# Shaping a nanobody against an SCP domain-containing protein

How does a binder grip a surface that mixes exposed backbone, polar side chains and greasy patches? Polar groups need partners to replace the water they give up, while hydrophobic ones need a close fit. This site on an SCP domain-containing protein from Hyphomicrobiales asks for both.

Target sequence: MPRHARPRLLAVLLLSMGLTHCALDAGRRVPPEQITVSTADAAEAATLISRYRTTRGLNAVISDADLNRAAAEQVRAVAERGKLSHGDFSGRMAAYAIAGSAAENLSAGSDTVSGAVVRWQRSPRHNDNLLMKEARRVGLAKASTPGQGYGTYWALVLAQ

Starting nanobody: QVQLVESGGGSVQPGGSLRLSCVVSGYSVSDFDMGWFRQVPGKGLEWVSGIGRDGSDTYYADSVKGRFTISQDNAKNTVYLQMNSLKPEDTAMYYCAAPLFDDDTGFLRTYWGKGTQVTVSS

Computed backbone of the complex, before any changes:
């Protein structure tokens, strides 16, 4: 048996044991490879939110590419943590050149963007964000985690 | 409901001092981070200083470090910006801003004051 086969076998065992032990110690995060992020619902979100806003005398909003990227970054982090934490919102707004009034809504569990929007409409603080007078642009992203946590997470960013 | 009201702006000669105040209503300054921003006419918004919700962590843009001091008074629900050794390039409209957020329910909204003018000239 070649000497090279023994070192490889030993290294694989040590790496496997080390990775398993580290994963158990880290414990509560969804692995990045099990998270799929999509902005495919962003245009529908802008349409739904614009309709809701205009029936209340507010300006429509447009889907914004920078805000979609900001939402995608955020919803990945939310899915990894399994928590609706906003993290460093100011830093994200600076990174995406978002100045002035801004807002962010997070949710989990809704199968569709319309379901997420309805859930936000029914929550007073989230609804206040949907109706922010200064809003002109929105970004939306979804994270999917089949079989993990809530399975679906949503992030919406509103800005001027 | 939530309001931020700046005051303390004015005109001062180079090397002078001003103290800006931001009085907050609708929530407690001890519950959220607060910040100061400024805007020079014809230029974008610039972050100046920030203070953590517990009042112990303070942050400054490089252009103001050593000259500006941010602080808060929880009893008055007020954030201050002490501005010393003022320069003509500090001339701007100054705004306080705060995120109101809840990490359990996943909402966040930034609130801004209307601003107070600081003018530094001979």
């Amino acid at each position: 048996m070649p000497r090279h086969a023994r070192p490889r076998l030993l290294a694989v065992l040590l790496l496997s044991m080390g990775l398993t032990h580290c994963a158990l110690d880290a414990g509560r995060r969804v692995p990045p490879e099990q998270i799929t992020v999509s902005t495919a619902d962003a245009a529908e979100a802008a349409t739904l939110i614009s309709r809701y806003r205009t029936t209340r005398g507010l300006n429509a909003v447009i889907s914004d590419a920078d805000l979609n990227r900001a939402a995608a970054e955020q919803v990945r982090a939310v899915a990894e943590r399994g928590k609706l934490s906003h993290g460093d919102f100011s830093g994200r707004m600076a990174a995406y050149a978002i100045a002035g009034s801004a807002a962010e809504n997070l949710s989990a569990g809704s199968d569709t963007v319309s379901g997420a929007v309805v859930r936000w409409q029914r929550s007073p603080r989230h609804n206040d964000n949907l109706l922010m007078k200064e809003a002109r642009r929105v970004g939306l992203a979804k994270a999917s985690t089949p079989g993990q946590g809530y399975g679906t997470y949503w992030a919406l960013v509103l800005a001027q | 409901q939530v309001q931020l009201v700046e005051s303390g702006g004015g005109s001062v000669q180079p090397g002078g001092s001003l103290r800006l105040s931001c009085v907050v209503s609708g929530y407690s300054v001890s519950d959220f981070d607060m910040g100061w921003f400024r805007q020079v006419p014809g230029k974008g918004l610039e972050w100046v200083s920030g203070i953590g919700r517990d009042g112990s962590d303070t942050y400054y843009a490089d252009s103001v470090k050593g000259r500006f001091t941010i602080s808060q008074d929880n009893a008055k629900n007020t954030v201050y910006l002490q501005m010393n050794s003022l320069k003509p390039e500090d001339t701007a409209m100054y705004y306080c801003a705060a995120p109101l957020f809840d990490d359990d329910t996943g909402f966040l909204r930034t609130y801004w004051g209307k601003g107070t003018q600081v003018t530094v000239s001979s």

All structures and binding effects here are model predictions, not experimental findings. Numbering runs sequentially along each chain, without an antibody scheme.

The binder's CDR3 loop lies along a target strand, pairing backbone to backbone with Ala102, Glu104 and Leu106, with helices and loops on either side. Each step makes one mutation in the reference, the best design so far, which is initially the starting nanobody.

## Step 1: D103S

Binder Asp103 rests against target Ser85 and hydrogen-bonds to it and to the backbone of His86. Can serine do that job?

The variant scores far below the reference, and no reliable binding arrangement is predicted. Serine probably lacks the reach and charged acceptor group that this target loop favors.

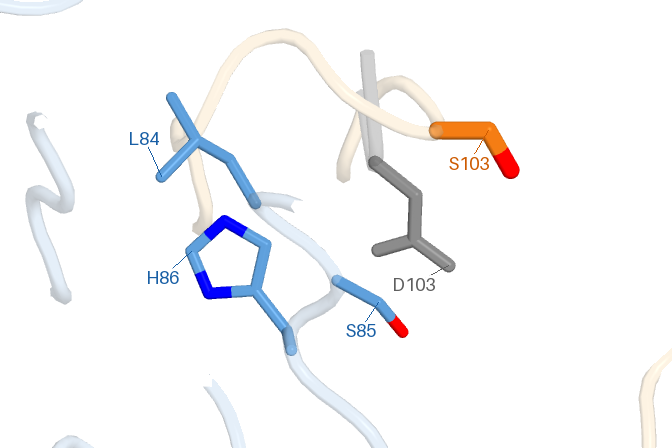
D103S near target Leu84, Ser85 and His86, with the old side chain gray, the new one orange and target residues blue. Only one of the repeated predictions is pictured each time, with dashes for its possible hydrogen bonds; the description keeps to bonds found in a majority of the models.

## Step 2: G106L

Binder Gly106 makes backbone hydrogen bonds with target Leu106 and His126. What happens when it gains a leucine side chain?

The design falls far below the reference, with its placement uncertain. A side chain may crowd this close approach or resist a backbone shape that glycine adopts easily.

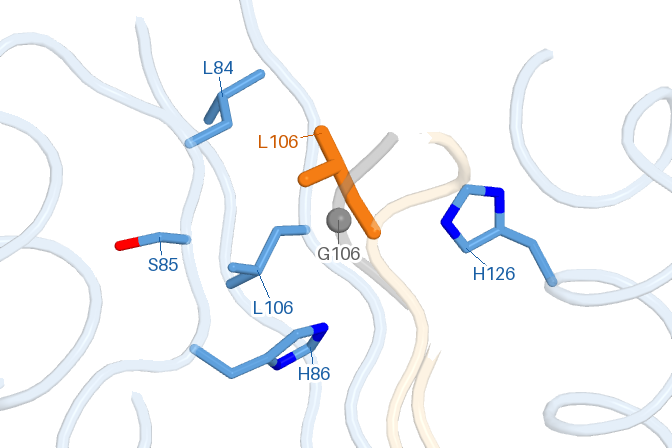
G106L with target His86, Leu106 and His126.

## Step 3: F107L

The ring of binder Phe107 lies against target Arg125 and His126, while its backbone bonds to His86. Is leucine a workable substitute?

It scores far below the reference and yields no trustworthy pose. Leucine is hydrophobic too, but may lack the flat face needed beside arginine and histidine.

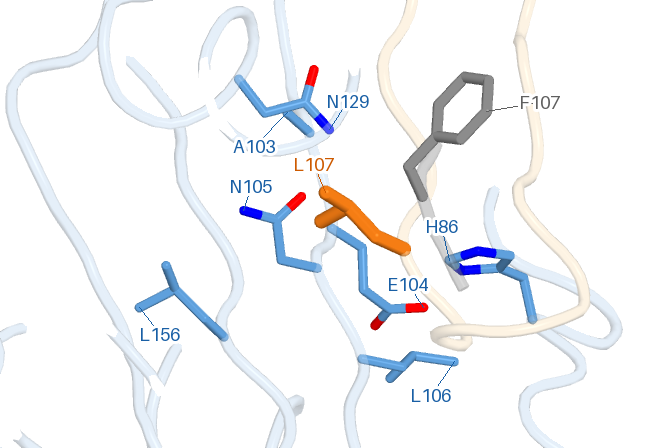
F107L with target His86, Asn105, Leu106 and Asn129.

## Step 4: F107K

How does long, flexible lysine fare in place of the same ring against target Arg125 and His126?

Again the score is far below the reference, and the complex is unresolved. Positive charge near Arg125 could hurt, but losing the ring would explain both substitutions.

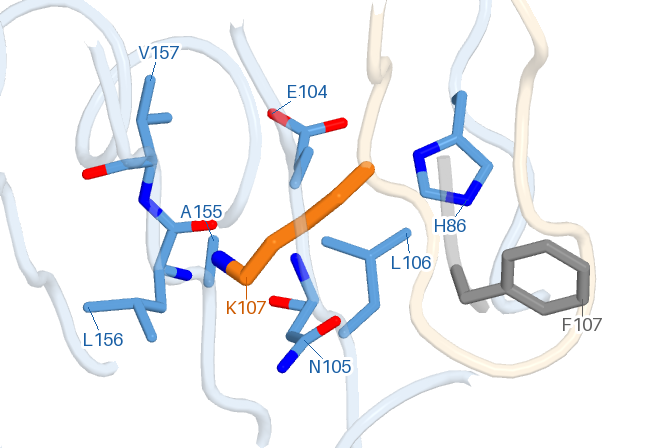
F107K with target His86, Glu104, Asn105 and Leu106.

## Step 5: L108I

Binder Leu108 nestles against target His86 and Phe89, and its backbone bonds to Glu104 and Asn129. Does swapping it for its isomer matter?

The isoleucine variant lands far below the reference, without a dependable pose. Isoleucine branches nearer the backbone, so shape seems to count beyond size and hydrophobicity.

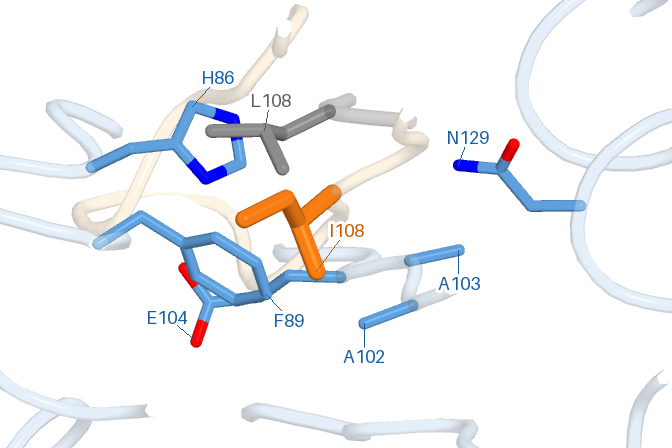
L108I with target His86, Phe89, Glu104 and Asn129.

## Step 6: F101V

Binder Phe101 leans on target His86. What does the smaller valine do here?

It scores about level with the reference, which stays unchanged. The binder shifts and valine only grazes His86, suggesting that this ring adds little to predicted binding.

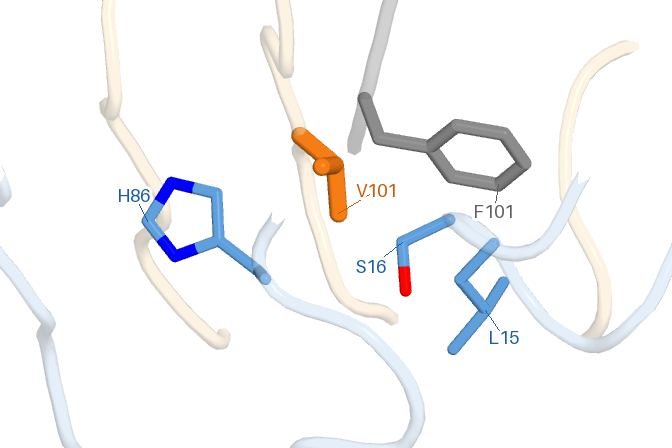
F101V with target Leu15, Ser16 and His86.

## Step 7: G106Q

Can polar glutamine replace binder Gly106, whose backbone bonds to target Leu106 and His126?

This mutation scores far below the reference, leaving no credible docking. Polar and greasy replacements fare alike, which points to a need for glycine's small size or flexibility.

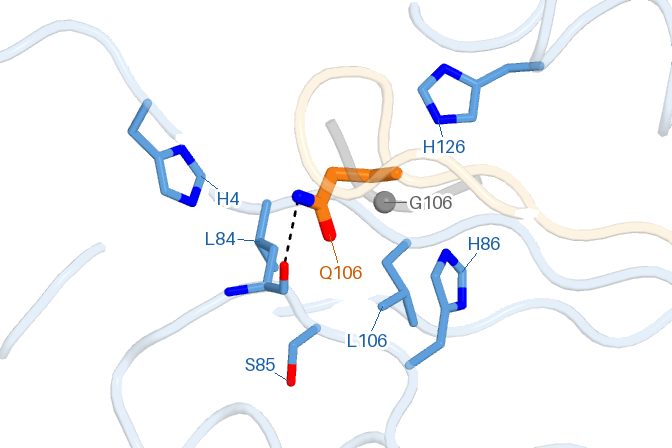
G106Q with target Ser85, His86, Leu106 and His126.

## Step 8: R109M

Binder Arg109 lies along target Asn129 and Met132 and hydrogen-bonds to the backbone of Asp128. Is methionine, long but uncharged, enough?

The result is far below the reference, and the binder's position becomes doubtful. Arginine's polar tip may matter as well as its length.

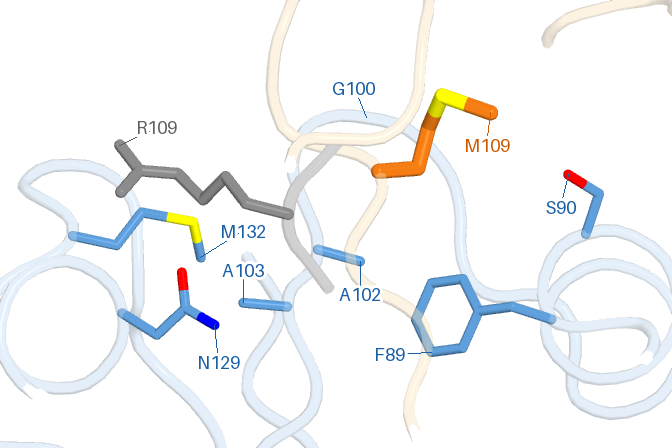
R109M with target Ala102, Asn129 and Met132.

## Step 9: D102E

Binder Asp102 only brushes target Leu84 and His86. What comes of lengthening it to glutamate?

The score is essentially unchanged, so the reference stands. In a shifted pose, the glutamate forms a salt bridge with target Arg125, but binder Asp103 loses its packing on Ser85 and its bond to the His86 backbone. Gain and loss may cancel.

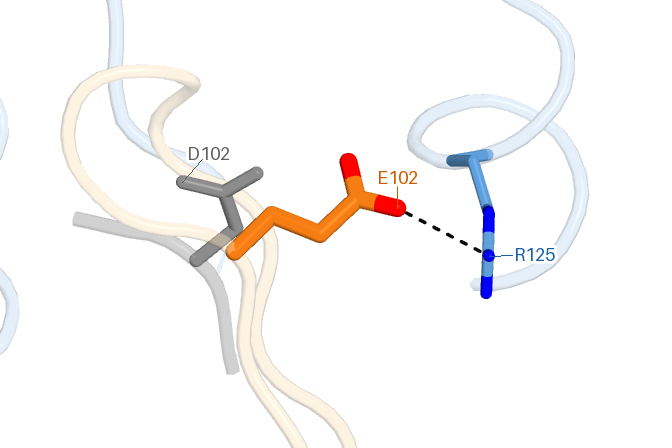
D102E with target Arg125.

## Step 10: R109V

Could compact valine take over from binder Arg109 beside target Asp128, Asn129 and Met132?

Valine scores far below the reference, and no convincing complex emerges. It offers neither arginine's reach nor its hydrogen-bonding tip.

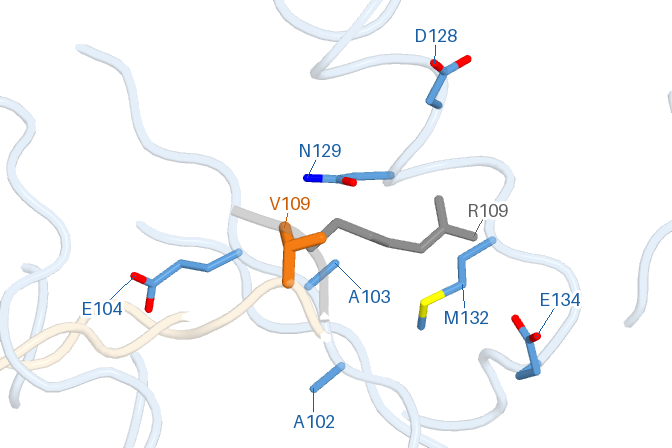
R109V with target Asp128, Asn129 and Met132.

## Step 11: R109F

What about phenylalanine at binder position 109, where arginine meets target Asn129, Met132 and the Asp128 backbone?

It too comes in far below the reference, with no reliable pose. Three differently shaped hydrophobic residues give the same result, suggesting that arginine's charge or polar reach matters here.

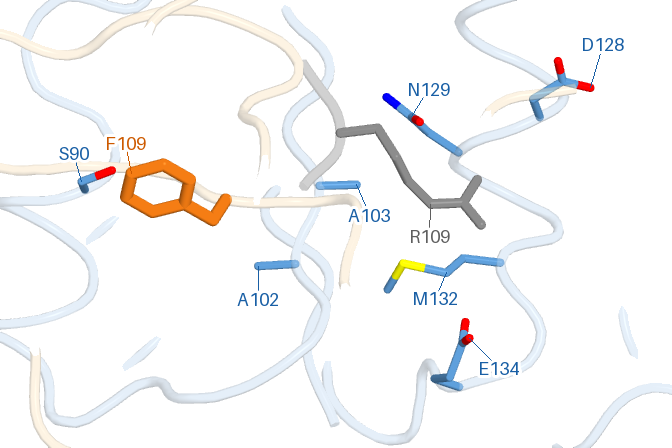
R109F with target Asp128, Asn129, Met132 and Glu134.

## Step 12: P99N

Binder Pro99, early in CDR3, has no consistent contact with the target. What difference does asparagine make?

The variant scores above the reference and replaces it, so P99N is carried forward. Asn99 itself just skims target Ser90. The binder repositions: its Tyr27 now packs against and hydrogen-bonds to target Arg125, while its Leu45 leaves target Ala99. Removing proline's backbone constraint may let the loop settle differently.

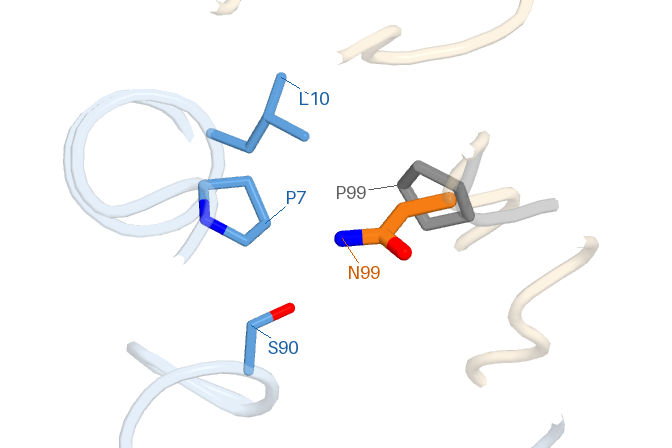
P99N with target Pro7, Leu10 and Ser90.

## Step 13: D33F

Binder Asp33, in CDR1, makes no lasting target contact either. How does an aromatic ring fare there?

It scores below the P99N reference and is dropped. The pose moves, but Phe33 finds no steady partner, so the contacts do not explain the decline.

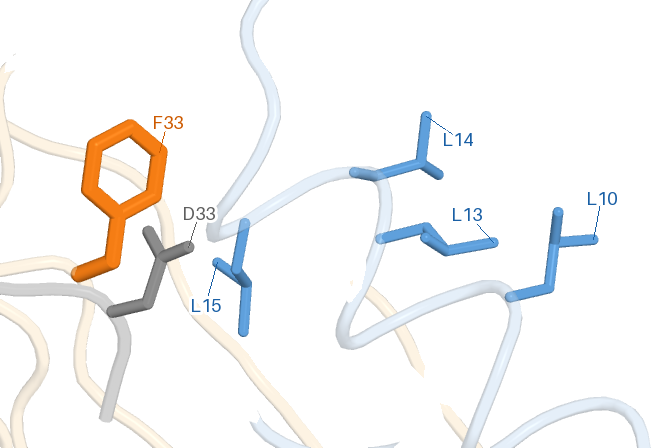
D33F with target Leu10, Leu13, Leu14 and Leu15.

## Step 14: T110A

Binder Thr110 touches target Phe89 and bonds to the Ala102 backbone through both its own backbone and its hydroxyl. What follows from trimming it to alanine?

The design scores far above the reference and becomes the new one, carrying P99N and T110A. Ala110 keeps the backbone pairing and packs against target Met93 and Ala102.

As the pose shifts, binder Phe37 meets target Ser90, binder Asn99 hydrogen-bonds to Ser90, and binder Leu45 returns to target Ala99. Binder Tyr27 stops packing on Arg125, and binder Arg109 and Trp112 lose their bonds to the backbones of Asp128 and Gly100, respectively. The smaller side chain probably lets the binder seat more snugly against the helix bearing Ser90 and Met93, outweighing these losses.

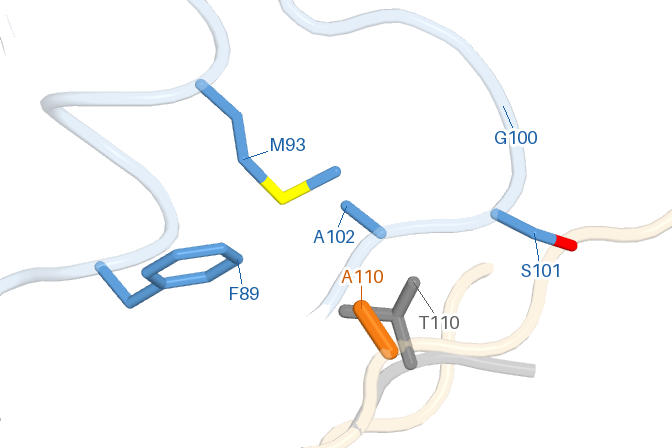
T110A with target Phe89, Met93 and Ala102.

## Step 15: L108I

In this reference, binder Leu108 still sits against target His86 and Phe89, with backbone bonds to Glu104 and Asn129. How does isoleucine do in the new setting?

It scores far below the reference and is not kept. Ile108 retains those contacts and adds packing on Glu104, and binder Trp112 regains its bond to the Gly100 backbone. However, the pose shifts: binder Ala110 and Trp112 lose contact with target Met93, and Ala110 stops packing on Ala102. The altered branching seems to disturb the neighboring fit.

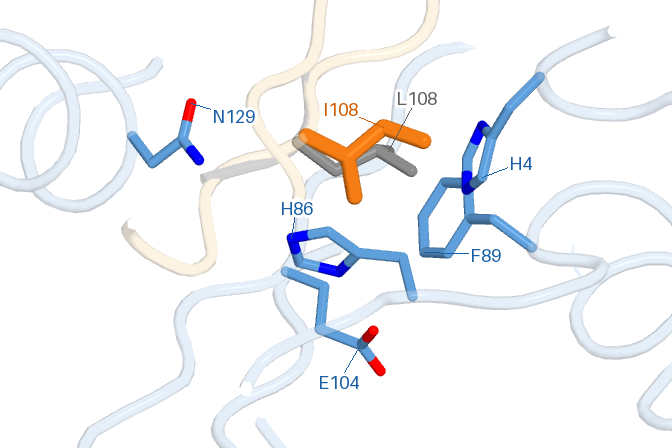
L108I with target His86, Phe89, Glu104 and Asn129.

## Step 16: L108F

Would phenylalanine suit the place that binder Leu108 fills against target His86 and Phe89?

This variant also ends far below the reference. Phe108 keeps leucine's contacts, binder Arg109 regains Asp128 and Asn129, and binder Trp112 bonds to Gly100 again. Yet binder Phe37 leaves target Ser90, and binder Ala110 no longer packs on Met93 or Ala102. Both replacements thus appear to spoil the seating around Ala110.

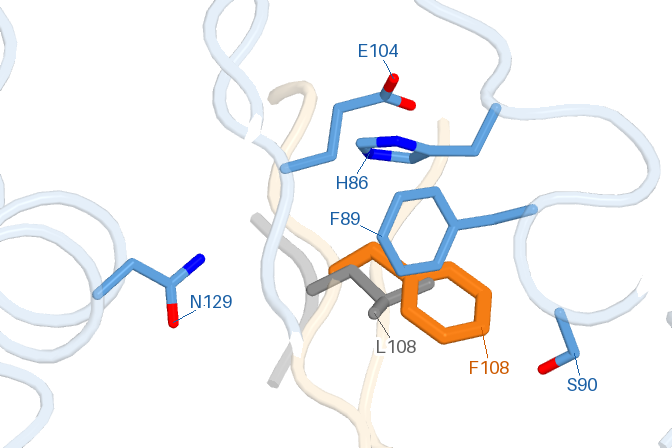
L108F with target His86, Phe89, Ser90 and Asn129.

## The resulting design

The best design overall combines P99N and T110A. It scores far above the starting nanobody, and its interface is predicted with confidence.

Final sequence: QVQLVESGGGSVQPGGSLRLSCVVSGYSVSDFDMGWFRQVPGKGLEWVSGIGRDGSDTYYADSVKGRFTISQDNAKNTVYLQMNSLKPEDTAMYYCAANLFDDDTGFLRAYWGKGTQVTVSS

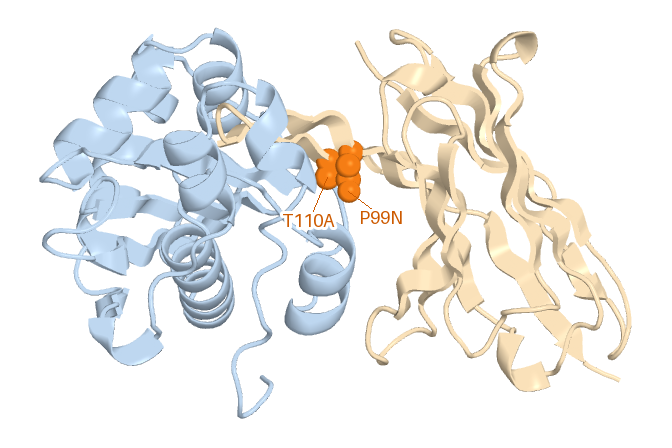
The final complex, with the target pale blue, the binder pale orange and the side chains changed by P99N and T110A as orange spheres.

## What this target wants

The predictions favor a CDR3 whose backbone at positions 106, 108 and 110 pairs with the target strand. Along that loop, they favor Asp103 by target Ser85 and His86, glycine at 106, aromatic Phe107 against target Arg125, and leucine's particular shape at 108 against target His86 and Phe89. Arginine is preferred at 109, although its bond to Asp128 is absent from the final model and so may not be the whole reason.

They also favor small Ala110 against target Met93 and Ala102, and asparagine over proline at binder position 99, near target Ser90. Binder framework residues Phe37, Leu45 and Trp112 extend the packing over the target surface from Ser90 to Gly100.

Binder positions 101 and 102 tolerate the mutations tried, without clear gain. The predictions argue against shortening Asp103, adding a side chain at 106, removing the ring at 107, reshaping Leu108, making 109 hydrophobic or putting phenylalanine at 33. An added contact counts for little if the surrounding fit suffers.